# Reshaping a nanobody against an HMA domain

The target was an HMA domain-containing protein from Pseudomonadota, possibly represented here by a single domain, and the binder was a nanobody (VHH). Every complex was a computed model, and every binding outcome was a prediction drawn from those models, with nothing measured.

Target sequence: MCGEHQHNAACASEPAVSGVRFKVADMTCDHCAGTIRKAFATTMPGTEISIDLASREVTVAGDAAVAAETLRTAGYEPQPIG

Starting nanobody: QVQLQESGGGLVQAGGSLRLTCALSERNDNIRLLGWFRQPPGKEREFVASLFLSIGITHYTDSVKGRFTISRDNAENTLYLQMNSLKTEDTAVYYCAAGALLGAGPHGFKVYWGQGTQVTVSS

The two are predicted to dock like this:
Amino acid sequence: MCGEHQHNAACASEPAVSGVRFKVADMTCDHCAGTIRKAFATTMPGTEISIDLASREVTVAGDAAVAAETLRTAGYEPQPIG
Amino acid sequence: QVQLQESGGGLVQAGGSLRLTCALSERNDNIRLLGWFRQPPGKEREFVASLFLSIGITHYTDSVKGRFTISRDNAENTLYLQMNSLKTEDTAVYYCAAGALLGAGPHGFKVYWGQGTQVTVSS
Repeated sequence: MCGEHQHNAACASEPAVSGVRFKVADMTCDHCAGTIRKAFATTMPGTEISIDLASREVTVAGDAAVAAETLRTAGYEPQPIG
Repeated sequence: QVQLQESGGGLVQAGGSLRLTCALSERNDNIRLLGWFRQPPGKEREFVASLFLSIGITHYTDSVKGRFTISRDNAENTLYLQMNSLKTEDTAVYYCAAGALLGAGPHGFKVYWGQGTQVTVSS
């Protein structure tokens, strides 16, 4: 089943979100994930995203520039990885 | 509090053009994002377009790309949606929206909504 042990909703049993990856060093709590999800729901609705609080990574199946600006709009500075 | 007021809706023939206007009640340094959404009859509200204010990047839903243009007039504190080559499936109530970053935490990003303006595209 999907794990909640790492303060995120990520689930290893489902296909991983394929897309651009960002390190978000400031994403340190469950509240951060909610804010980020709300921003993406506003700017890129229907786009699959994966938030891993343990590793502080966000993966977005969408345009990298829009995704990076969405994170900045939510108050987080992304660092592209991968 | 940011209040948004849409105008410019109406009845237009398919293939026609219409420009929607959204007046924002005040400048607000916390506003980072402006956008348009629409609600077709009997359907849920859906995303149309967004404008990121920091660097001016725009994003559009696929069904309107090449036909709609989102833009802003800073001097008038006004957001626009230019709609060209209108189709009957563009019929909806159109809403403008403003996203503001007010702080950290779950209430740090807030979206303000307008009241909506009806656009009807006849065949």

Numbering runs sequentially along each chain, without an antibody scheme.

The starting nanobody sat across two target helices. Its CDR2 residues F52, S54, I55, I57 and H59 gathered around the target's V66 and E69, while CDR3 reached the target's T35, K38, A39, T73 and A74. CDR1 and the framework residues F37 and F47 covered the target's T42, T43 and P45, with CDR1 also meeting T73.

Each mutant was built from, and compared with, the best design so far, called the parent sequence. All replacements were in the nanobody.

## 1. F109->S

F109, in CDR3, lay against the target's K38, A39 and T73, with a backbone hydrogen bond to K38. Serine was predicted to weaken binding and was dropped. The mutant could not be placed reliably on the target, perhaps because a small polar side chain left the ring's surface uncovered.

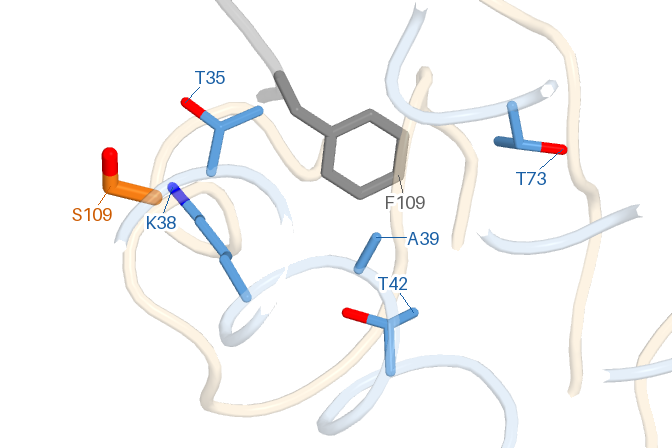
F109->S laid onto the earlier pose near target K38, A39 and T73, with the old side chain gray, the new one orange and target residues blue. Dashes in these pictures mark polar contacts in a single prediction; a bond that most other predictions lack is treated as absent in the text.

## 2. G99->I

G99, in CDR3, had no side chain and no consistent contact with the target. With isoleucine, predicted binding was greatly improved, and this mutant became the parent sequence.

I99 rested on the target's T73, probably filling vacant space with nonpolar surface. Its neighbors adjusted: F109 gained the target's A74 but lost its backbone bond to K38, and F52 let go of T43 and T70.

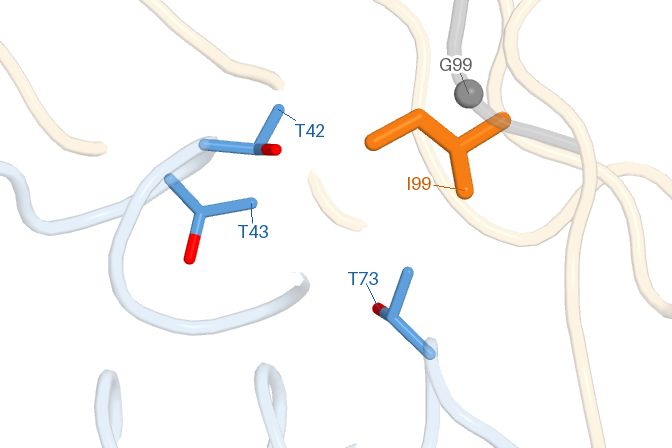
G99->I beside target T42, T43 and T73.

## 3. F52->K + I55->H

In CDR2, F52 pressed against the target's V66 and E69, and I55 also met E69. The pair was expected to hurt binding badly and was not kept. No dependable pose emerged. Trading two hydrophobic side chains for polar ones may have undone the local packing, but this mutant could not separate their effects.

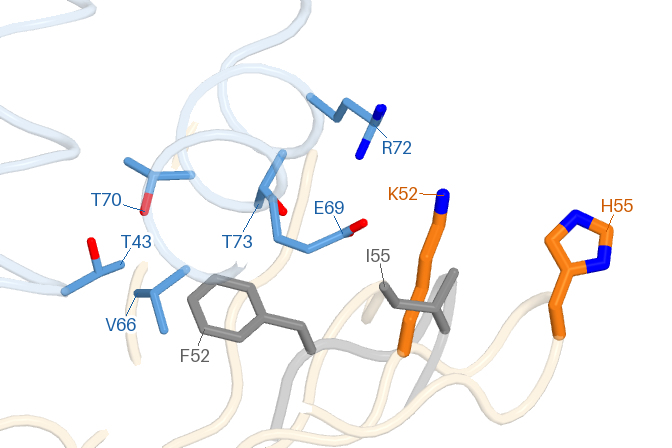
F52->K + I55->H near target V66, E69 and T70.

## 4. F109->W

F109 now touched the target's T35, K38, A39 and A74. Tryptophan was predicted to be harmful, so phenylalanine stayed.

W109 kept K38, A39 and A74, lost T35 and hydrogen-bonded to the backbone of the target's T73. Other contacts appeared, including the nanobody's L101 against target G75, so the contact pattern did not readily explain the decline. With serine also disfavored, phenylalanine may simply have been the right size.

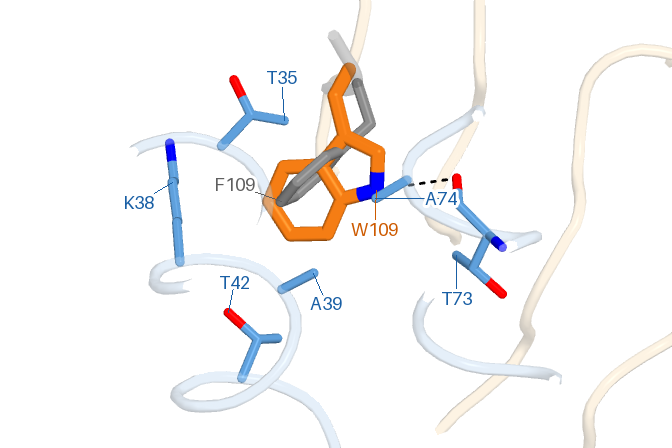
F109->W among target T35, K38, A39, T73 and A74.

## 5. H59->E

H59, in CDR2, leaned on the target's V66. Glutamate sharply reduced predicted binding and was discarded.

E59 still touched V66, and the nanobody's S54 and G108 gained hydrogen bonds, but I57 lost the target's E69. A carboxylate is costly to strip of water, and holding one against valine, near a helix already carrying an acid, plausibly outweighed those gains.

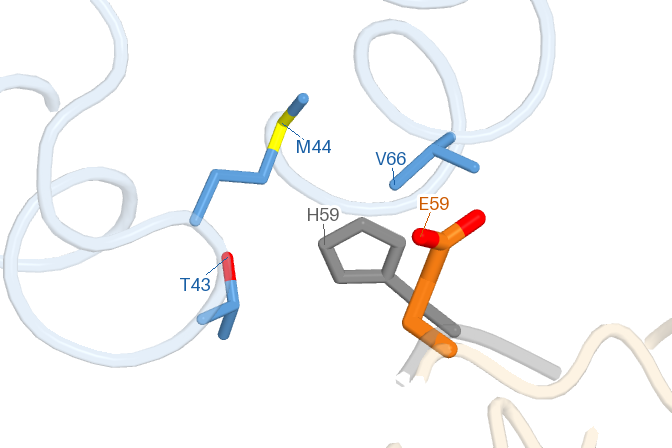
H59->E near target T43, M44 and V66.

## 6. H107->F + G108->V

In CDR3, H107 contacted the target's Y76, while G108 only grazed T35 and A74. Together the replacements were predicted to weaken binding severely, leaving the parent sequence as it was.

F107 met the target's G75 instead, V108 found no lasting partner, and F109 lost A74. Glycine allows backbone angles that valine resists, so the loop may have been distorted, although neither replacement was tested alone.

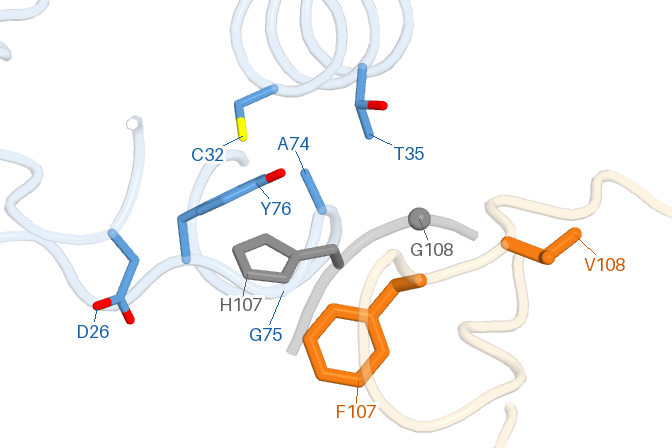
H107->F + G108->V near target T35, A74, G75 and Y76.

## 7. I99->F + L101->M

I99 sat on the target's T73, and L101, also in CDR3, brushed the stretch from R72 to G75. This combination was expected to hurt and was set aside.

F99 contacted the target's T42 and T43 in place of T73, M101 settled on G75, and the nanobody's I57 lost E69. The larger ring may have suited the space beside T73 poorly, but methionine could have shared responsibility.

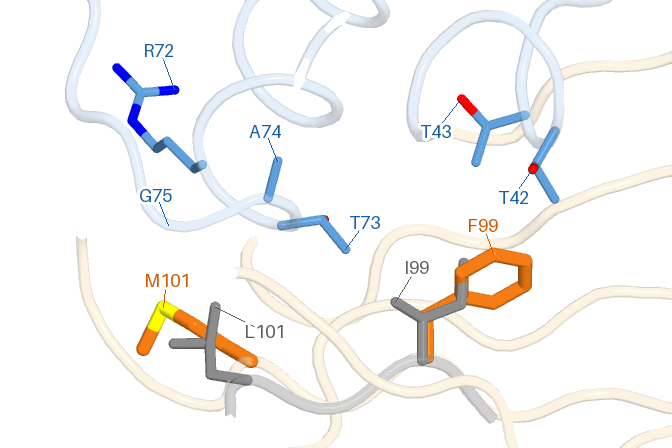
I99->F + L101->M near target T42, T43, T73 and G75.

## 8. F52->K

Here F52, which covered the target's V66 and E69, was replaced alone. Predicted binding was drastically reduced, and the mutant was rejected.

Again the models settled on no trustworthy pose, so lysine was sufficient for a large loss without I55->H. A nearby glutamate might invite a positive charge, but the ring probably served by shielding valine and the nonpolar stem of E69.

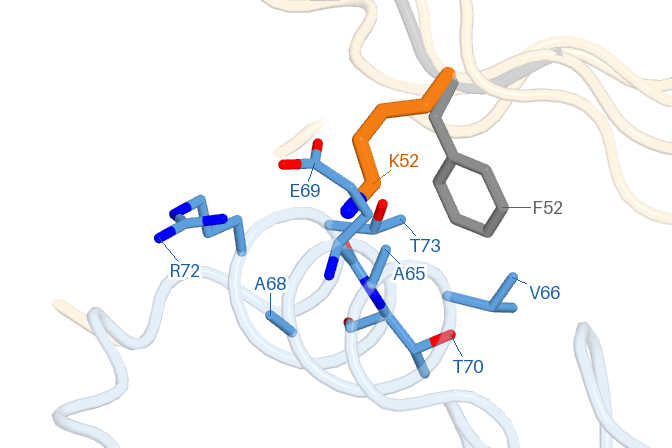
F52->K laid onto the earlier pose near target V66, E69 and T70.

## 9. F52->S + I55->V

These replacements shrank two CDR2 side chains that met the target's E69, one of which, F52, also covered V66. They were predicted to be very harmful and were not carried forward. The binding position became uncertain. Lost hydrophobic bulk was a likely cause, though the share due to each replacement remained unknown.

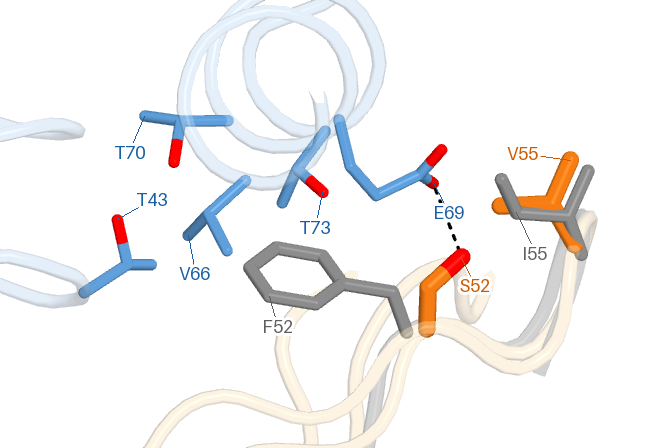
F52->S + I55->V near target V66, E69 and T70.

## 10. S54->R

S54, in CDR2, made only glancing contact with the target's E69. Arginine was predicted to strengthen binding and entered the parent sequence.

R54 formed a salt bridge with E69 and lay against the target's R72. The attraction and added packing apparently outweighed the repulsion between the arginines. Unlike lysine at 52, this charge arrived without sacrificing a hydrophobic contact.

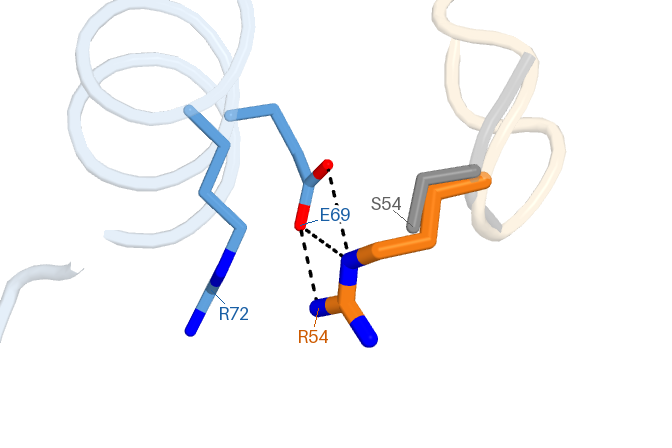
S54->R beside target E69 and R72.

## 11. I57->L + V111->I

I57, in CDR2, touched the target's A65, V66 and E69, whereas V111, in CDR3, had no regular partner. The pair was expected to help, and both replacements joined the parent sequence.

L57 met the same residues as isoleucine had, and I111 just reached the target's T42. A subtly better fit was plausible, but the contacts changed little, and neither replacement could be credited individually.

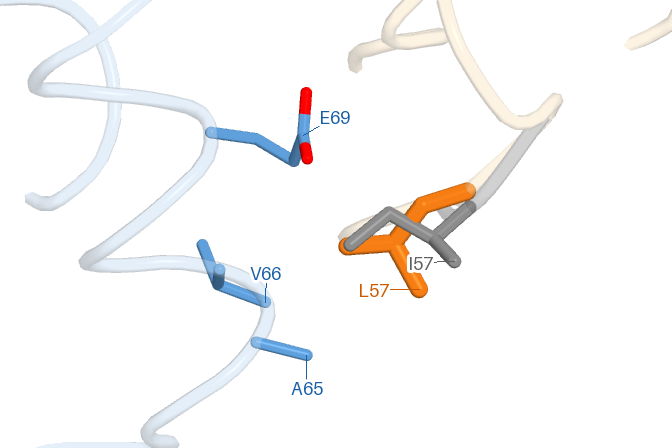
I57->L beside target A65, V66 and E69.

## 12. G105->Q

In this parent sequence, G105 of CDR3 made no sustained contact with the target. Glutamine left predicted binding essentially unchanged, so glycine was retained. Q105 also found no partner, suggesting that it stayed in solvent.

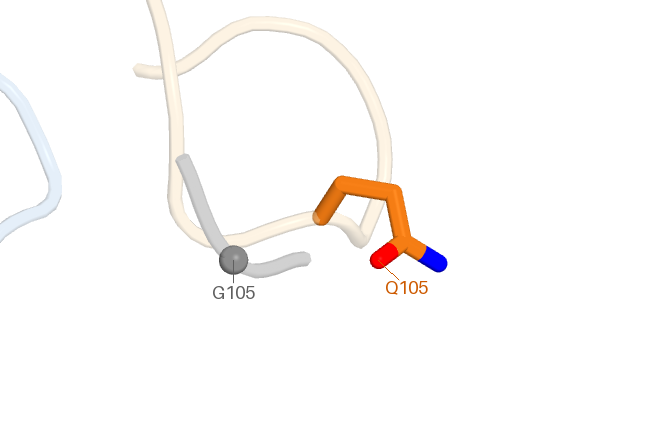
G105->Q, with no target residue close enough to be drawn.

## 13. L33->S + R54->S

L33, in CDR1, covered the target's T43 and T73, while R54 paired with E69 and lay against R72. The two serines were predicted to weaken binding and were not adopted.

S33 scarcely reached T73. S54 hydrogen-bonded to E69, and the nanobody's H59 bonded to the backbone of target T43. Giving up the salt bridge probably mattered, in line with mutant 10, while the separate cost of losing leucine was unresolved.

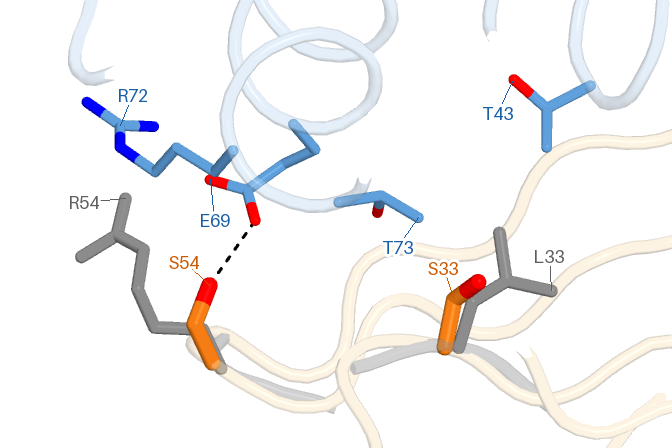
L33->S + R54->S near target T43, E69, R72 and T73.

## 14. F52->R

F52 still rested on the target's V66 and E69. Arginine was expected to hurt binding greatly, and the parent sequence stood. As with lysine, no convincing pose was found. A side chain that suited position 54 apparently could not stand in for the nonpolar ring at 52.

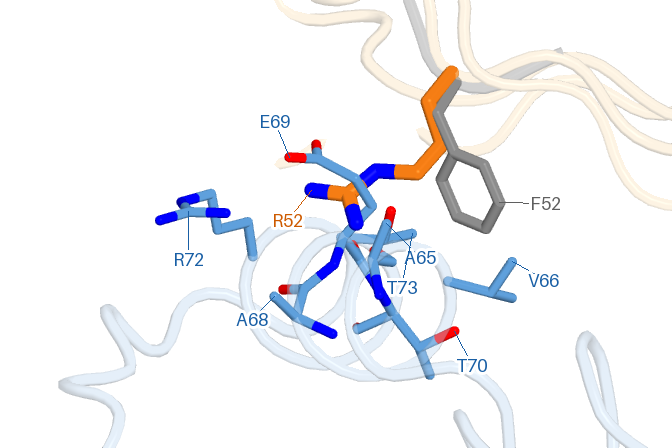
F52->R laid onto the earlier pose near target V66, E69 and R72.

## 15. L57->V

L57 spanned the target's A65, V66 and E69. Predicted binding was reduced with valine, so leucine remained. V57 held only V66, and the nanobody's H59 picked up target M44. Valine was probably too short to cover the patch that both leucine and isoleucine had reached.

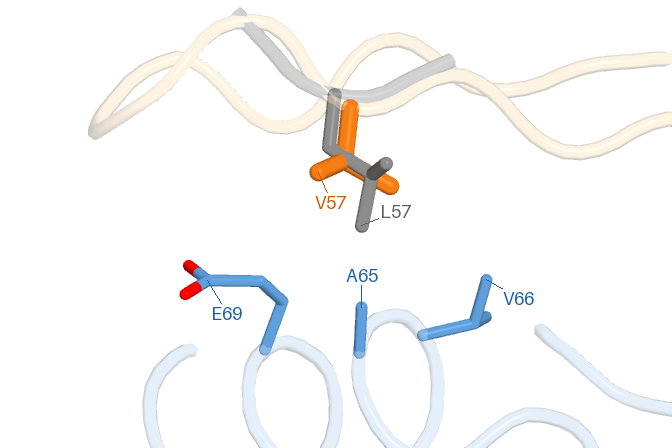
L57->V beside target A65, V66 and E69.

## 16. F52->E

This replacement put an acid where F52 covered the target's V66 and E69. It was predicted to be harmful and was dropped.

The nanobody adopted a different pose, in which E52 touched the target's G62 and hydrogen-bonded to the backbone of D63, close to that residue's own negative charge. Since basic and acidic replacements alike had unsettled the original pose, losing the ring seemed the common cause.

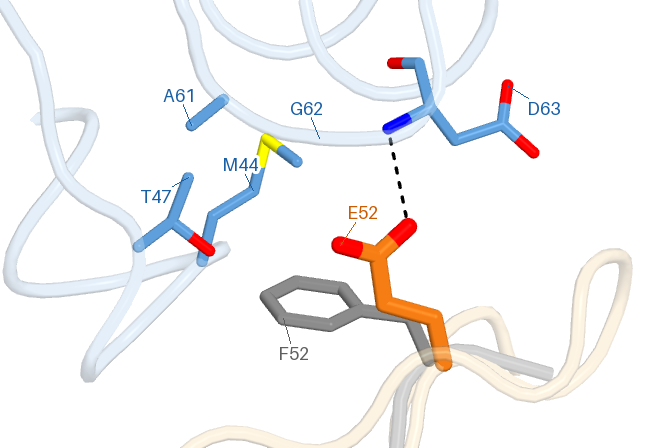
F52->E near target G62 and D63, with the old binder laid onto the new pose.

## 17. G105->Y

G105 still lacked a stable partner on the target. Tyrosine was predicted to be harmless but offered no clear gain, and was not kept. Y105 formed no persistent contact either, so this position probably contributed little through its side chain.

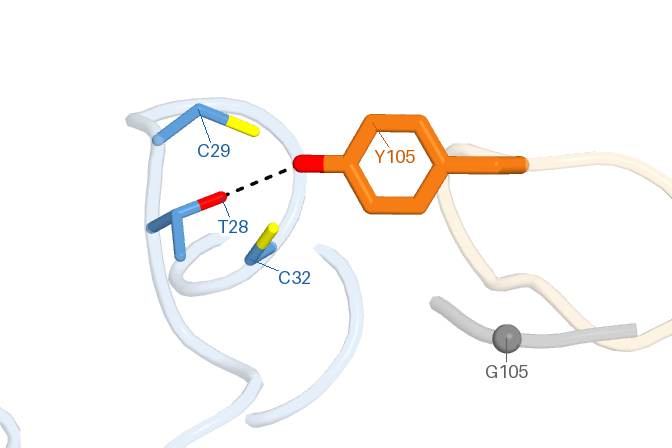
G105->Y near target T28, C29 and C32, with the old binder laid onto the new pose.

## The final design and what the target favors

The best design overall was mutant 11, carrying S54->R + I57->L + G99->I + V111->I. Its predicted binding was much improved over the start, and its interface was modeled with confidence.

Final nanobody: QVQLQESGGGLVQAGGSLRLTCALSERNDNIRLLGWFRQPPGKEREFVASLFLRIGLTHYTDSVKGRFTISRDNAENTLYLQMNSLKTEDTAVYYCAAIALLGAGPHGFKIYWGQGTQVTVSS

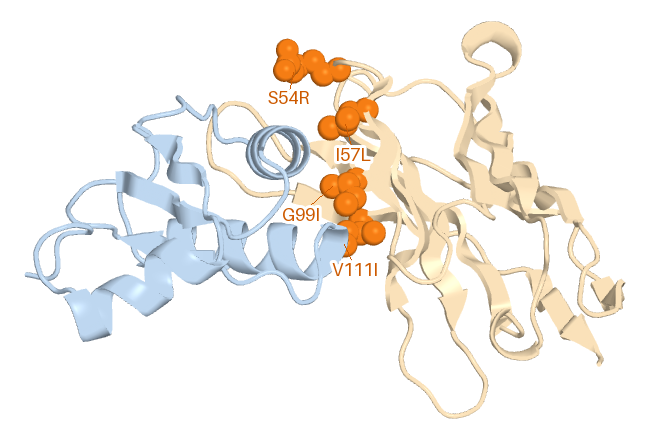
The final complex, with the target pale blue, the binder pale orange and side chains that differ from the start as orange spheres.

The predictions favored nonpolar cover over the target's helices, with one well-placed charge. Around the target's V66 and E69, they preferred the nanobody's phenylalanine at 52, a leucine-sized side chain at 57, histidine over glutamate at 59, and arginine at 54 to pair with E69. In CDR3, they favored isoleucine at 99 against target T73, the largest predicted gain, and phenylalanine at 109 against T35, K38, A39 and A74.

The nanobody's R32, L33, F37, F47 and I55 completed the interface, though none was varied alone. Position 105 tolerated larger side chains without benefit.

The models argued against charge at 52, an acid at 59, shortening 57, and either serine or tryptophan at 109. They also disfavored the paired changes at 107 and 108, and at 99 and 101. New hydrogen bonds appeared in several mutants predicted to bind more weakly, so preserving the hydrophobic fit looked the better guide.